How does a small helical protein grip a surface where greasy side chains lie among charged ones? Burying nonpolar groups can drive association, but shapes must match, and a charge stripped of water needs a partner. The target here is the KH type-2 domain of small ribosomal subunit protein uS3 from Desulfitobacterium hafniense, and the binder is a 93-residue minibinder.

Target sequence: VRKFVKTKLQQAGVPKVEIERAANRVKVSIYAAKPGIVIGRGGTEVENLRKQLEAMTGKQVAVNIVEVK

Starting binder: SHIFLYIVLAFLLAILNLEDEMSKKEIVNLLNMLIKLLERYDDSEAARKIINVLKEAIKEIRKSDSKKEIEKILERAAKKIRKIIEEAEAADH

Backbone model:
């Protein structure tokens, strides 16, 4: 299936994390009230994690932090 | 501010969804990176509990002989971490 597929673990009882998987891509969405303040702290390490995961799997990995009003 | 707890859960779920594409050694390396992220940026009790869950998962994975067992170990860790985050969120309200 080429459409995004969600699992129960990916749609947590903490509704602020979603994962979407397609054949060649995984997208992780984190819904947070103040996403921009945190990115400066640890953002480099988060990007490194994303890149490592892409290198190890050969899949595209996207991390999306979405502001919730 | 539980953003790093959510980031760790998010990456753990990504690892779980991609574990069949990775060796045991690669999975363990990524889990160690998640532990270091929390150790550096989050000193909460929830973070300490999550670190312990990740450390136990690493020990179990190293002993595992199959990808199916590794998948179950990662699923269980994700469920535990989800509950830890839920409890931390409830305490803030």
């Amino acid at each position: 299936v080429r459409k995004f597929v969600k699992t129960k673990l990916q749609q947590a009882g903490v509704p602020k994390v979603e994962i979407e998987r397609a054949a060649n891509r995984v997208k992780v969405s984190i819904y947070a009230a103040k996403p921009g303040i945190v990115i400066g702290r640890g953002g480099t390490e988060v990007e490194n994690l994303r890149k490592q995961l892409e290198a190890m799997t050969g899949k595209q990995v996207a991390v999306n932090i979405v502001e919730v009003k | 501010s539980h953003i790093f707890l959510y980031i760790v859960l998010a990456f753990l779920l990504a690892i779980l969804n991609l574990e069949d594409e990775m060796s045991k050694k690669e999975i363990v390396n990524l889990l160690n990176m998640l532990i270091k992220l929390l150790e550096r940026y989050d000193d909460s009790e929830a973070a300490r509990k999550i670190i312990n869950v990740l450390k136990e998962a690493i020990k179990e994975i190293r002993k595992s002989d199959s990808k199916k067992e590794i998948e179950k170990i990662l699923e269980r860790a994700a469920k535990k971490i989800r509950k830890i985050i839920e409890e931390a969120e409830a305490a803030d309200h």

All structures and outcomes here are computed, and none has been tested experimentally. Each candidate is built from, and compared with, the incumbent, the best design so far. Mutations are always in the binder, and target residues are marked as such.

Is L30->I/L37->F predicted to make a stronger binder, a weaker binder, or no change? In helix 2, binder L30 rests on target M56, while L37 only grazes target G42, E45 and L49.

A stronger binder is predicted, and this becomes the incumbent. I30 adds target L53, and F37 settles against target G42, E45 and V46. The ring plausibly fills room beside the glycine, though either mutation could contribute.

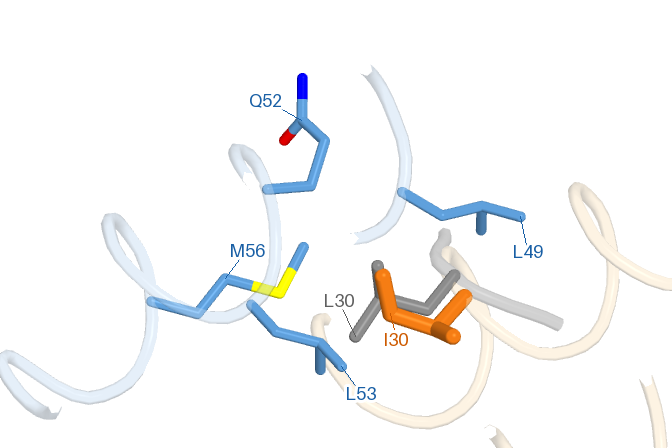
L30->I near target L53 and M56, with the old side chain gray, the new one orange and target residues blue. Each close-up shows one of several predicted models, with close polar atoms joined by dashes; only those that persist from model to model count as bonds in the text.

How would you categorise A14->I/E86->D: affinity-enhancing, affinity-reducing or affinity-neutral? Binder A14, in helix 1, scarcely reaches target I19, V28 and L53; E86, in helix 4, has no steady contact.

It is modelled as affinity-enhancing, and both mutations are kept. I14 meets target V26, V28 and V61, while D86 stays unengaged. Filling a hydrophobic hollow over the target's strands is the likelier explanation.

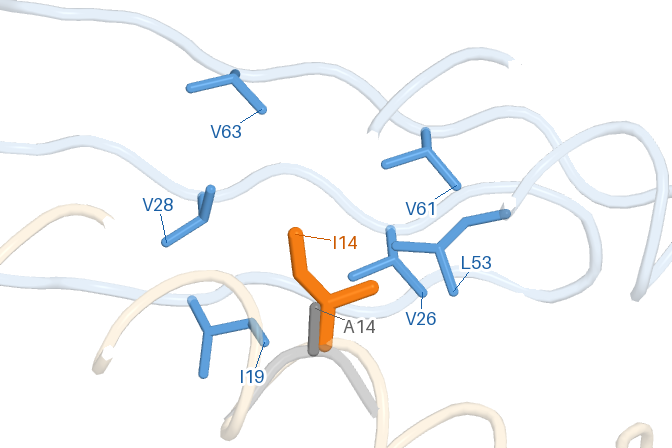
A14->I among target V26, V28 and V61.

Does L13->I/E26->L improve predicted binding? Binder L13, in helix 1, brushes target V17 and I19; E26, in helix 2, lies against target M56.

No, it is a large regression. I13 engages target I19 and L26 keeps target M56, but the pose shifts, and binder I7 and I14 lose target V38 and V61 respectively. Added hydrophobicity apparently cannot offset the disturbed fit.

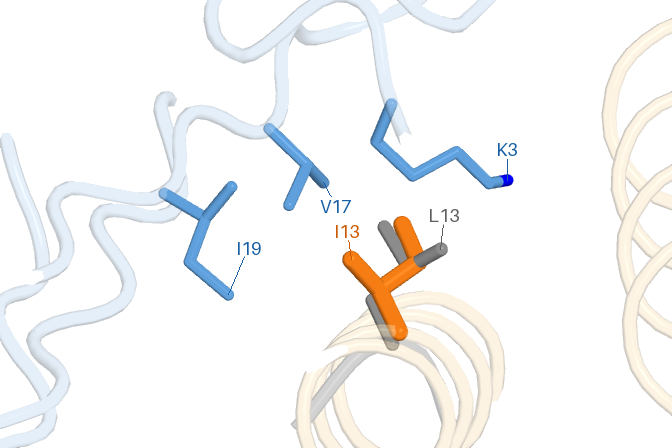
L13->I beside target V17 and I19.

If we introduce I15->V/E26->H, should we expect improvement? Binder I15, in helix 1, skims target L53, and E26 leans on target M56.

No, expect no meaningful change; the incumbent stays. Both contacts persist, suggesting that neither the extra carbon at 15 nor the negative charge at 26 is essential.

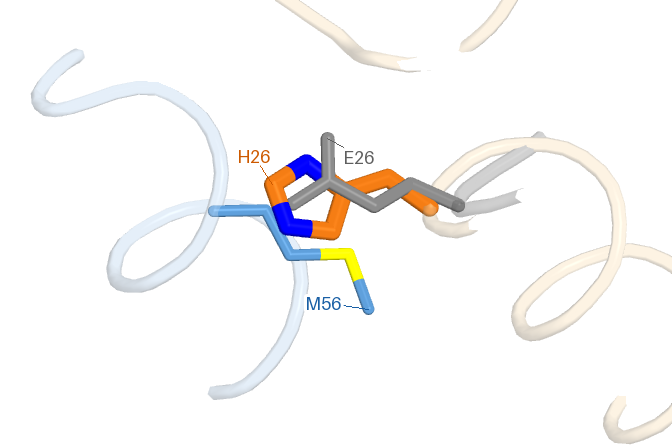
E26->H next to target M56.

Would F4->M/I14->L be predicted to bind more strongly, more weakly or the same? In helix 1, binder F4 covers target I37 and R41, and I14 meets target V26, V28 and V61.

About the same is predicted, so neither is kept. M4 loses target I37, while L14 keeps its partners and adds target L53. Position 14 seems to accept either isomer, although a gain and a loss could be cancelling.

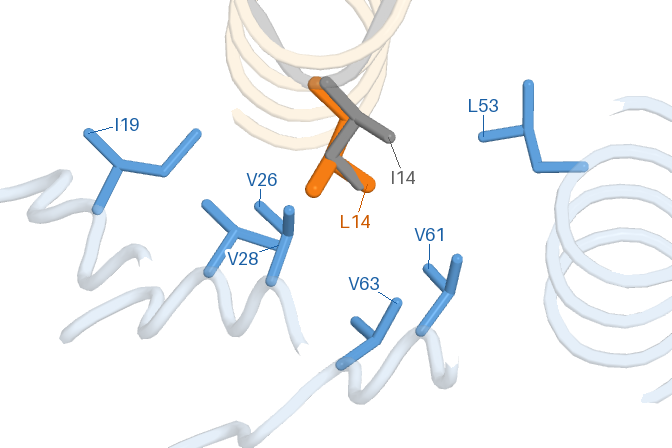
I14->L among target V26, V28, L53 and V61.

Is I15->F/N29->Y affinity-enhancing, affinity-reducing or affinity-neutral in the model? Binder I15 and helix 2's N29 lightly touch target L53 and M56 respectively.

It is modelled as sharply affinity-reducing. No reliable pose emerges, so contacts cannot explain the result. Perhaps one or both rings lack room: light contact need not mean an empty pocket.

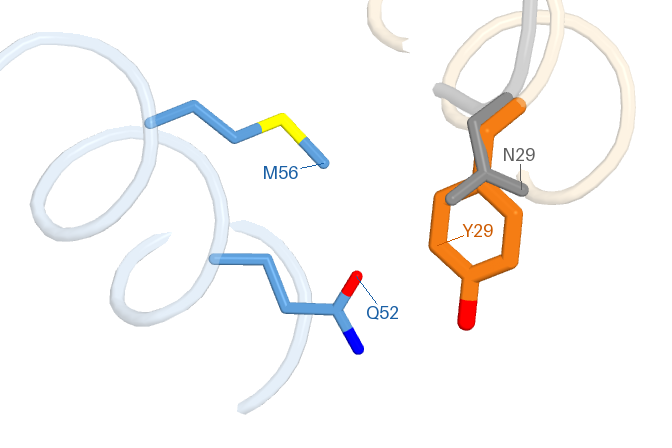
N29->Y near target Q52 and M56.

Does L18->E/L34->Y represent a predicted improvement? Binder L18, in helix 1, nestles among target V26, T57 and K59; L34, in helix 2, touches target L49.

No, a severe regression, with no dependable placement of the binder. Glutamate may be costly to bury against valine, even with a lysine nearby, and tyrosine may crowd the interface.

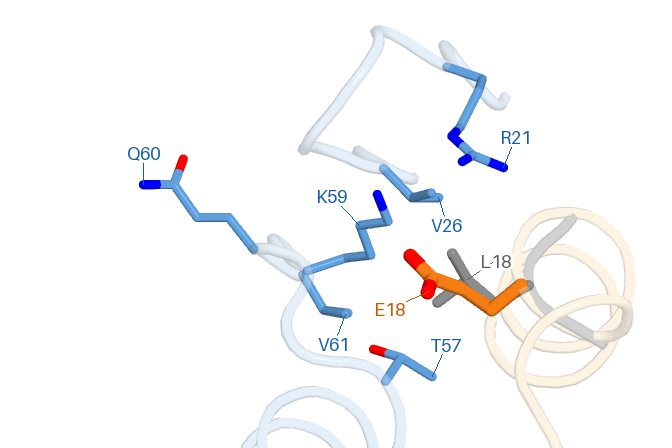
L18->E overlaid on the incumbent's pose, near target V26, T57 and K59.

Should we expect I30->K/A90->L to help? Binder I30 sits against target L53 and M56, whereas A90, in helix 4, has no lasting contact.

No, expect a steep decline, with the pose left uncertain. A charge on this nonpolar stretch of target helix is the natural suspect, though its effect is not isolated.

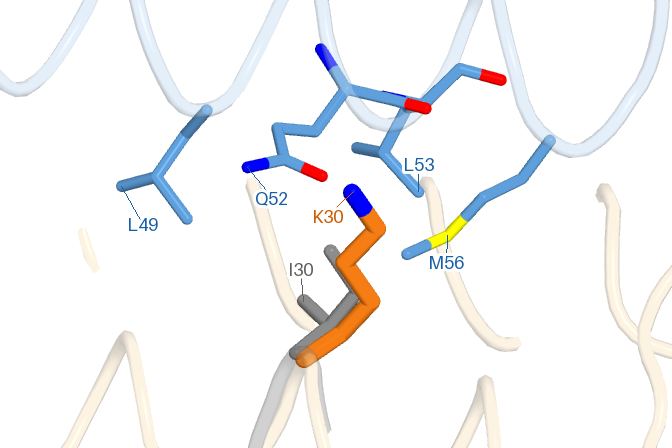
I30->K overlaid on the incumbent's pose, near target L53 and M56.

Where does L13->E/H93->R fall in the predictions: stronger, weaker or unchanged? Binder L13 grazes target V17 and I19, and the terminal H93 holds no steady contact.

A weaker binder is predicted. E13 only brushes target L9 and I19, and R93 finds no partner. Those nonpolar neighbours probably offer a carboxylate little in exchange for its water.

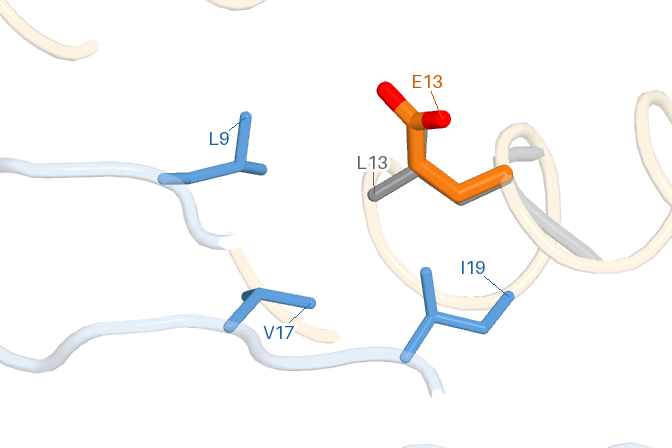
L13->E near target L9, V17 and I19.

Which category suits F11->A/L13->R: enhancing, reducing or neutral for affinity? Binder F11, in helix 1, is surrounded by target V46, L49, L53 and V63; L13 skirts target V17 and I19.

Strongly affinity-reducing, by prediction, and no trustworthy pose remains. Alanine presumably leaves a central cavity, while arginine brings charge to a greasy edge.

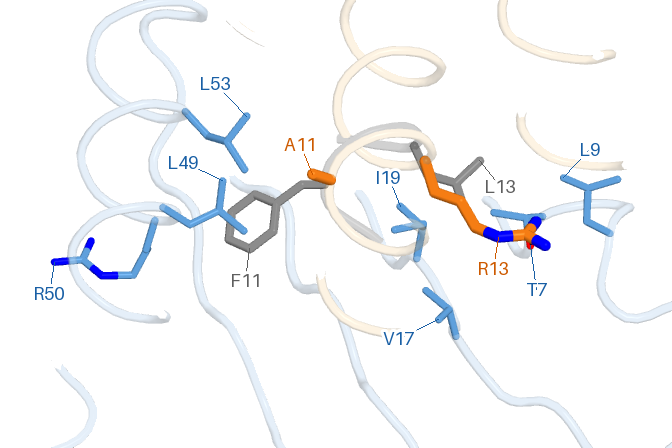
F11->A/L13->R with target V17, I19, L49 and L53.

Does the Y6->R/L9->Y variant improve modelled binding? In helix 1, binder Y6 lies along target K16 and V17, and L9 just reaches target V17.

Yes, an improvement, and it becomes the incumbent. R6 hydrogen-bonds to the backbone of target Y31, Y9 makes fuller contact with target V17, and binder D86 gains a salt bridge to target K16. Together these seem to outweigh the like charges of binder R6 and target K16 lying close together.

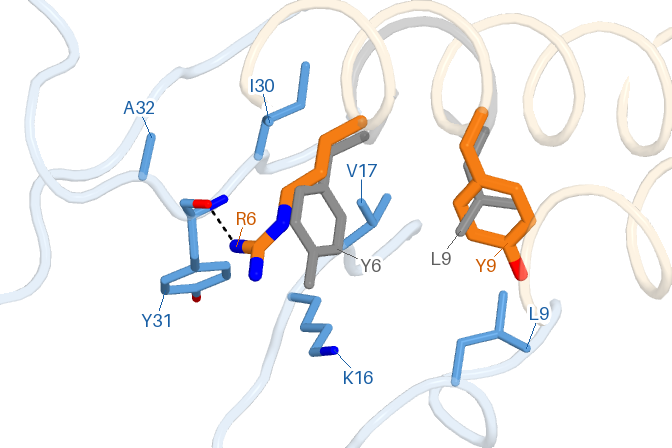
Y6->R/L9->Y beside target K16, V17 and Y31.

With L18->N/L74->V, should the binder be expected to improve? Binder L18 contacts target V26, T57 and K59, while L74, in helix 4, has no regular target partner.

No, expect a large decline and no well-defined pose. Asparagine may suit the hydrophobic contact poorly, but valine could also unsettle the binder's own fold.

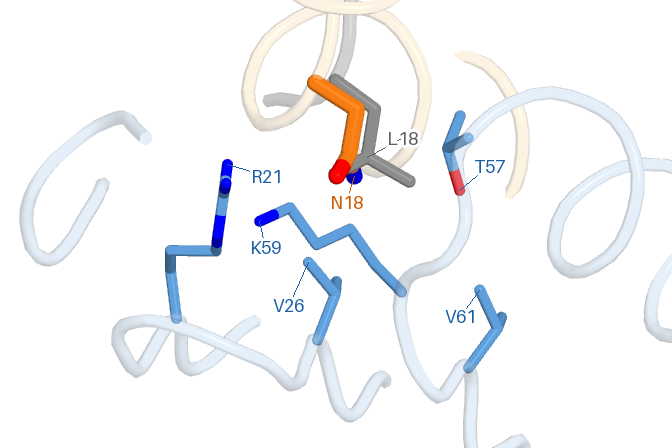
L18->N overlaid on the incumbent's pose, near target V26, T57 and K59.

Sort E26->R/D86->Q by predicted binding: stronger, weaker or no change? Binder E26 touches target M56; D86 hydrogen-bonds to target Q11 and pairs with target K16.

The prediction is a weaker binder. R26 and Q86 hydrogen-bond to the backbones of target M56 and G13 respectively, but the salt bridges from binder positions 86 and 89 to target K16 vanish. The new bonds probably fail to repay that loss.

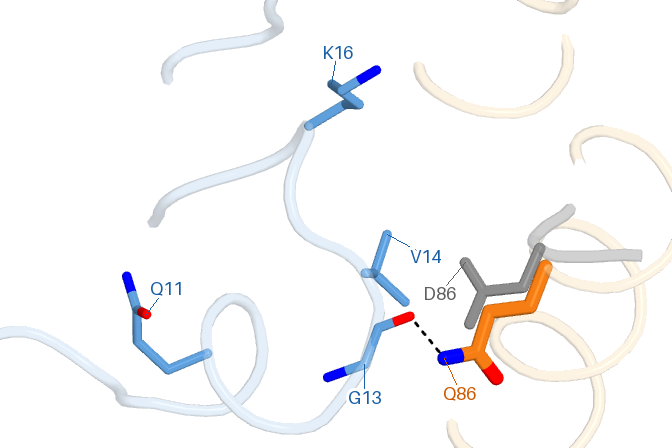
D86->Q near target Q11, G13 and K16.

How should L18->N/Y41->H be categorised for affinity? Binder L18 meets target V26, T57 and K59, and helix 2's Y41 spans target R41, G42 and E45.

It is predicted to be heavily affinity-reducing. N18 hydrogen-bonds to target K59 but loses target V26; H41 hydrogen-bonds to target E45 but loses target G42. Every polar replacement at 18 has fared badly, pointing to a need for nonpolar bulk, though each came with another mutation.

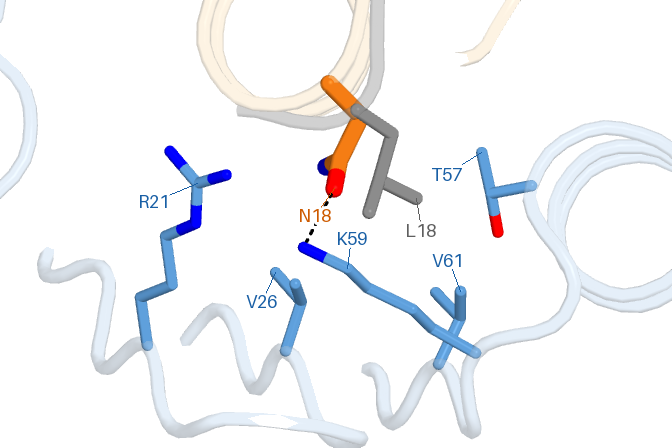
L18->N beside target V26, T57 and K59.

Is I7->L/M22->R a predicted improvement? Binder I7, in helix 1, fits among target I30, V38 and V46; the loop residue M22 covers target L53 and T57.

No, a major regression, with no credible pose. Leucine's different branching might fit poorly, or arginine's charge might be unwelcome over the target's leucine; the two cannot be separated.

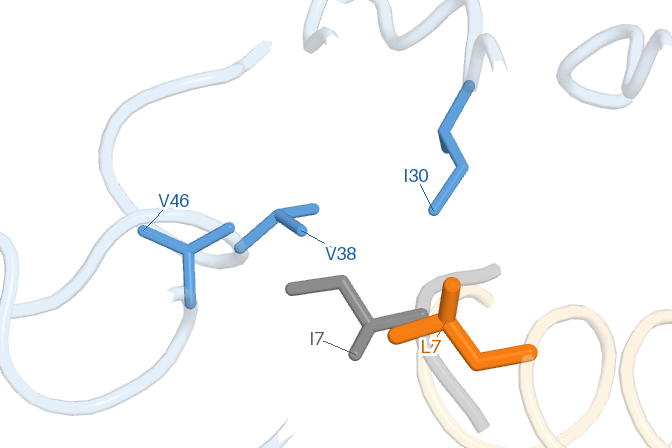
I7->L among target I30, V38 and V46.

If we make F11->I/E21->I, should we expect better binding? Binder F11 contacts target V46, L49, L53 and V63, while E21, ending helix 1, adjoins target T57 and K59.

No, expect a marked decline, with the pose unresolved. As with alanine, a smaller residue at 11 may underfill the site, although removing the acid beside target K59 could also matter.

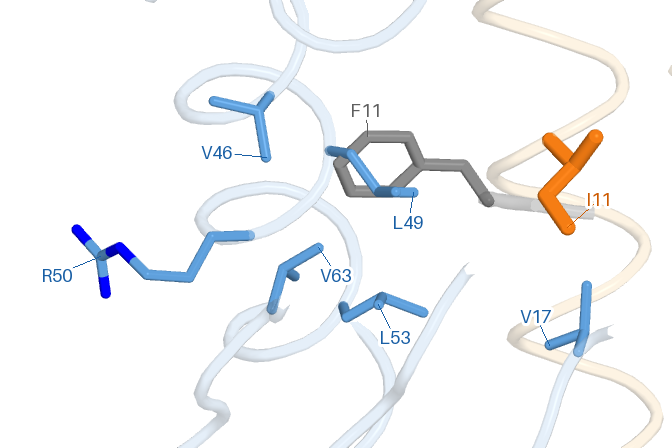
F11->I among target V46, L49, L53 and V63.

Should S1->T/F37->L give a stronger, weaker or unchanged binder? Binder S1 has no steady contact, and F37 presses against target G42, E45 and V46.

A weaker binder is predicted. T1 remains unengaged, and L37 merely grazes target G42, E45 and L49. This near-reversal supports the inference that the ring contributed to the first candidate's gain.

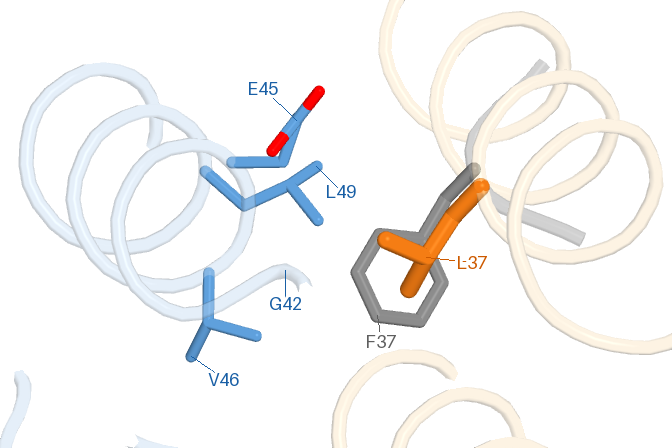
F37->L near target G42, E45, V46 and L49.

The best design overall carries Y6->R/L9->Y/A14->I/L30->I/L37->F/E86->D. It is predicted to bind far better than the start, with a confidently modelled interface.

Final binder: SHIFLRIVYAFLLIILNLEDEMSKKEIVNILNMLIKFLERYDDSEAARKIINVLKEAIKEIRKSDSKKEIEKILERAAKKIRKIIDEAEAADH

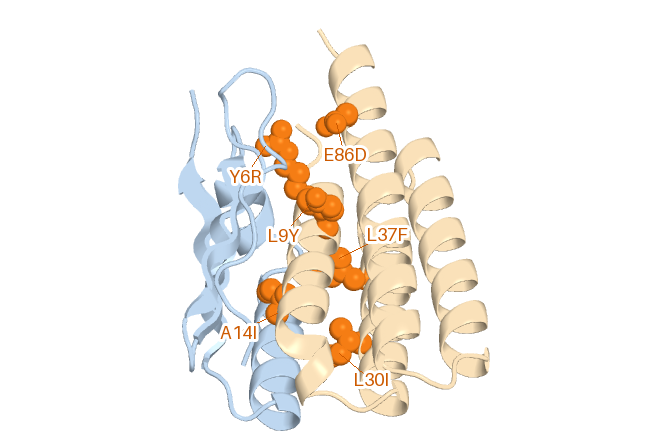
The final complex, with the target pale blue, the binder pale orange and side chains that differ from the start as orange spheres.

What does this target want? The predictions favor a well-fitted hydrophobic centre from binder helices 1 and 2: isoleucine at 7, phenylalanine at 11 and 37, isoleucine or leucine at 14, leucine at 18, and nonpolar side chains at 22 and 30. These cover target V26, V28, I30, V46, L49, L53, M56 and V61. At the rim, they favor binder R6 reaching the backbone of target Y31, binder Y9 over target V17, and acids at 86 and 89 facing target K16.

Because mutations came in pairs, individual preferences remain inferences. The predictions argue against replacing leucine at 13, putting charged or polar groups at 18, 22 or 30, shrinking 11 or 37, adding rings together at 15 and 29, and trading hydrophobic contact or salt bridges for new hydrogen bonds.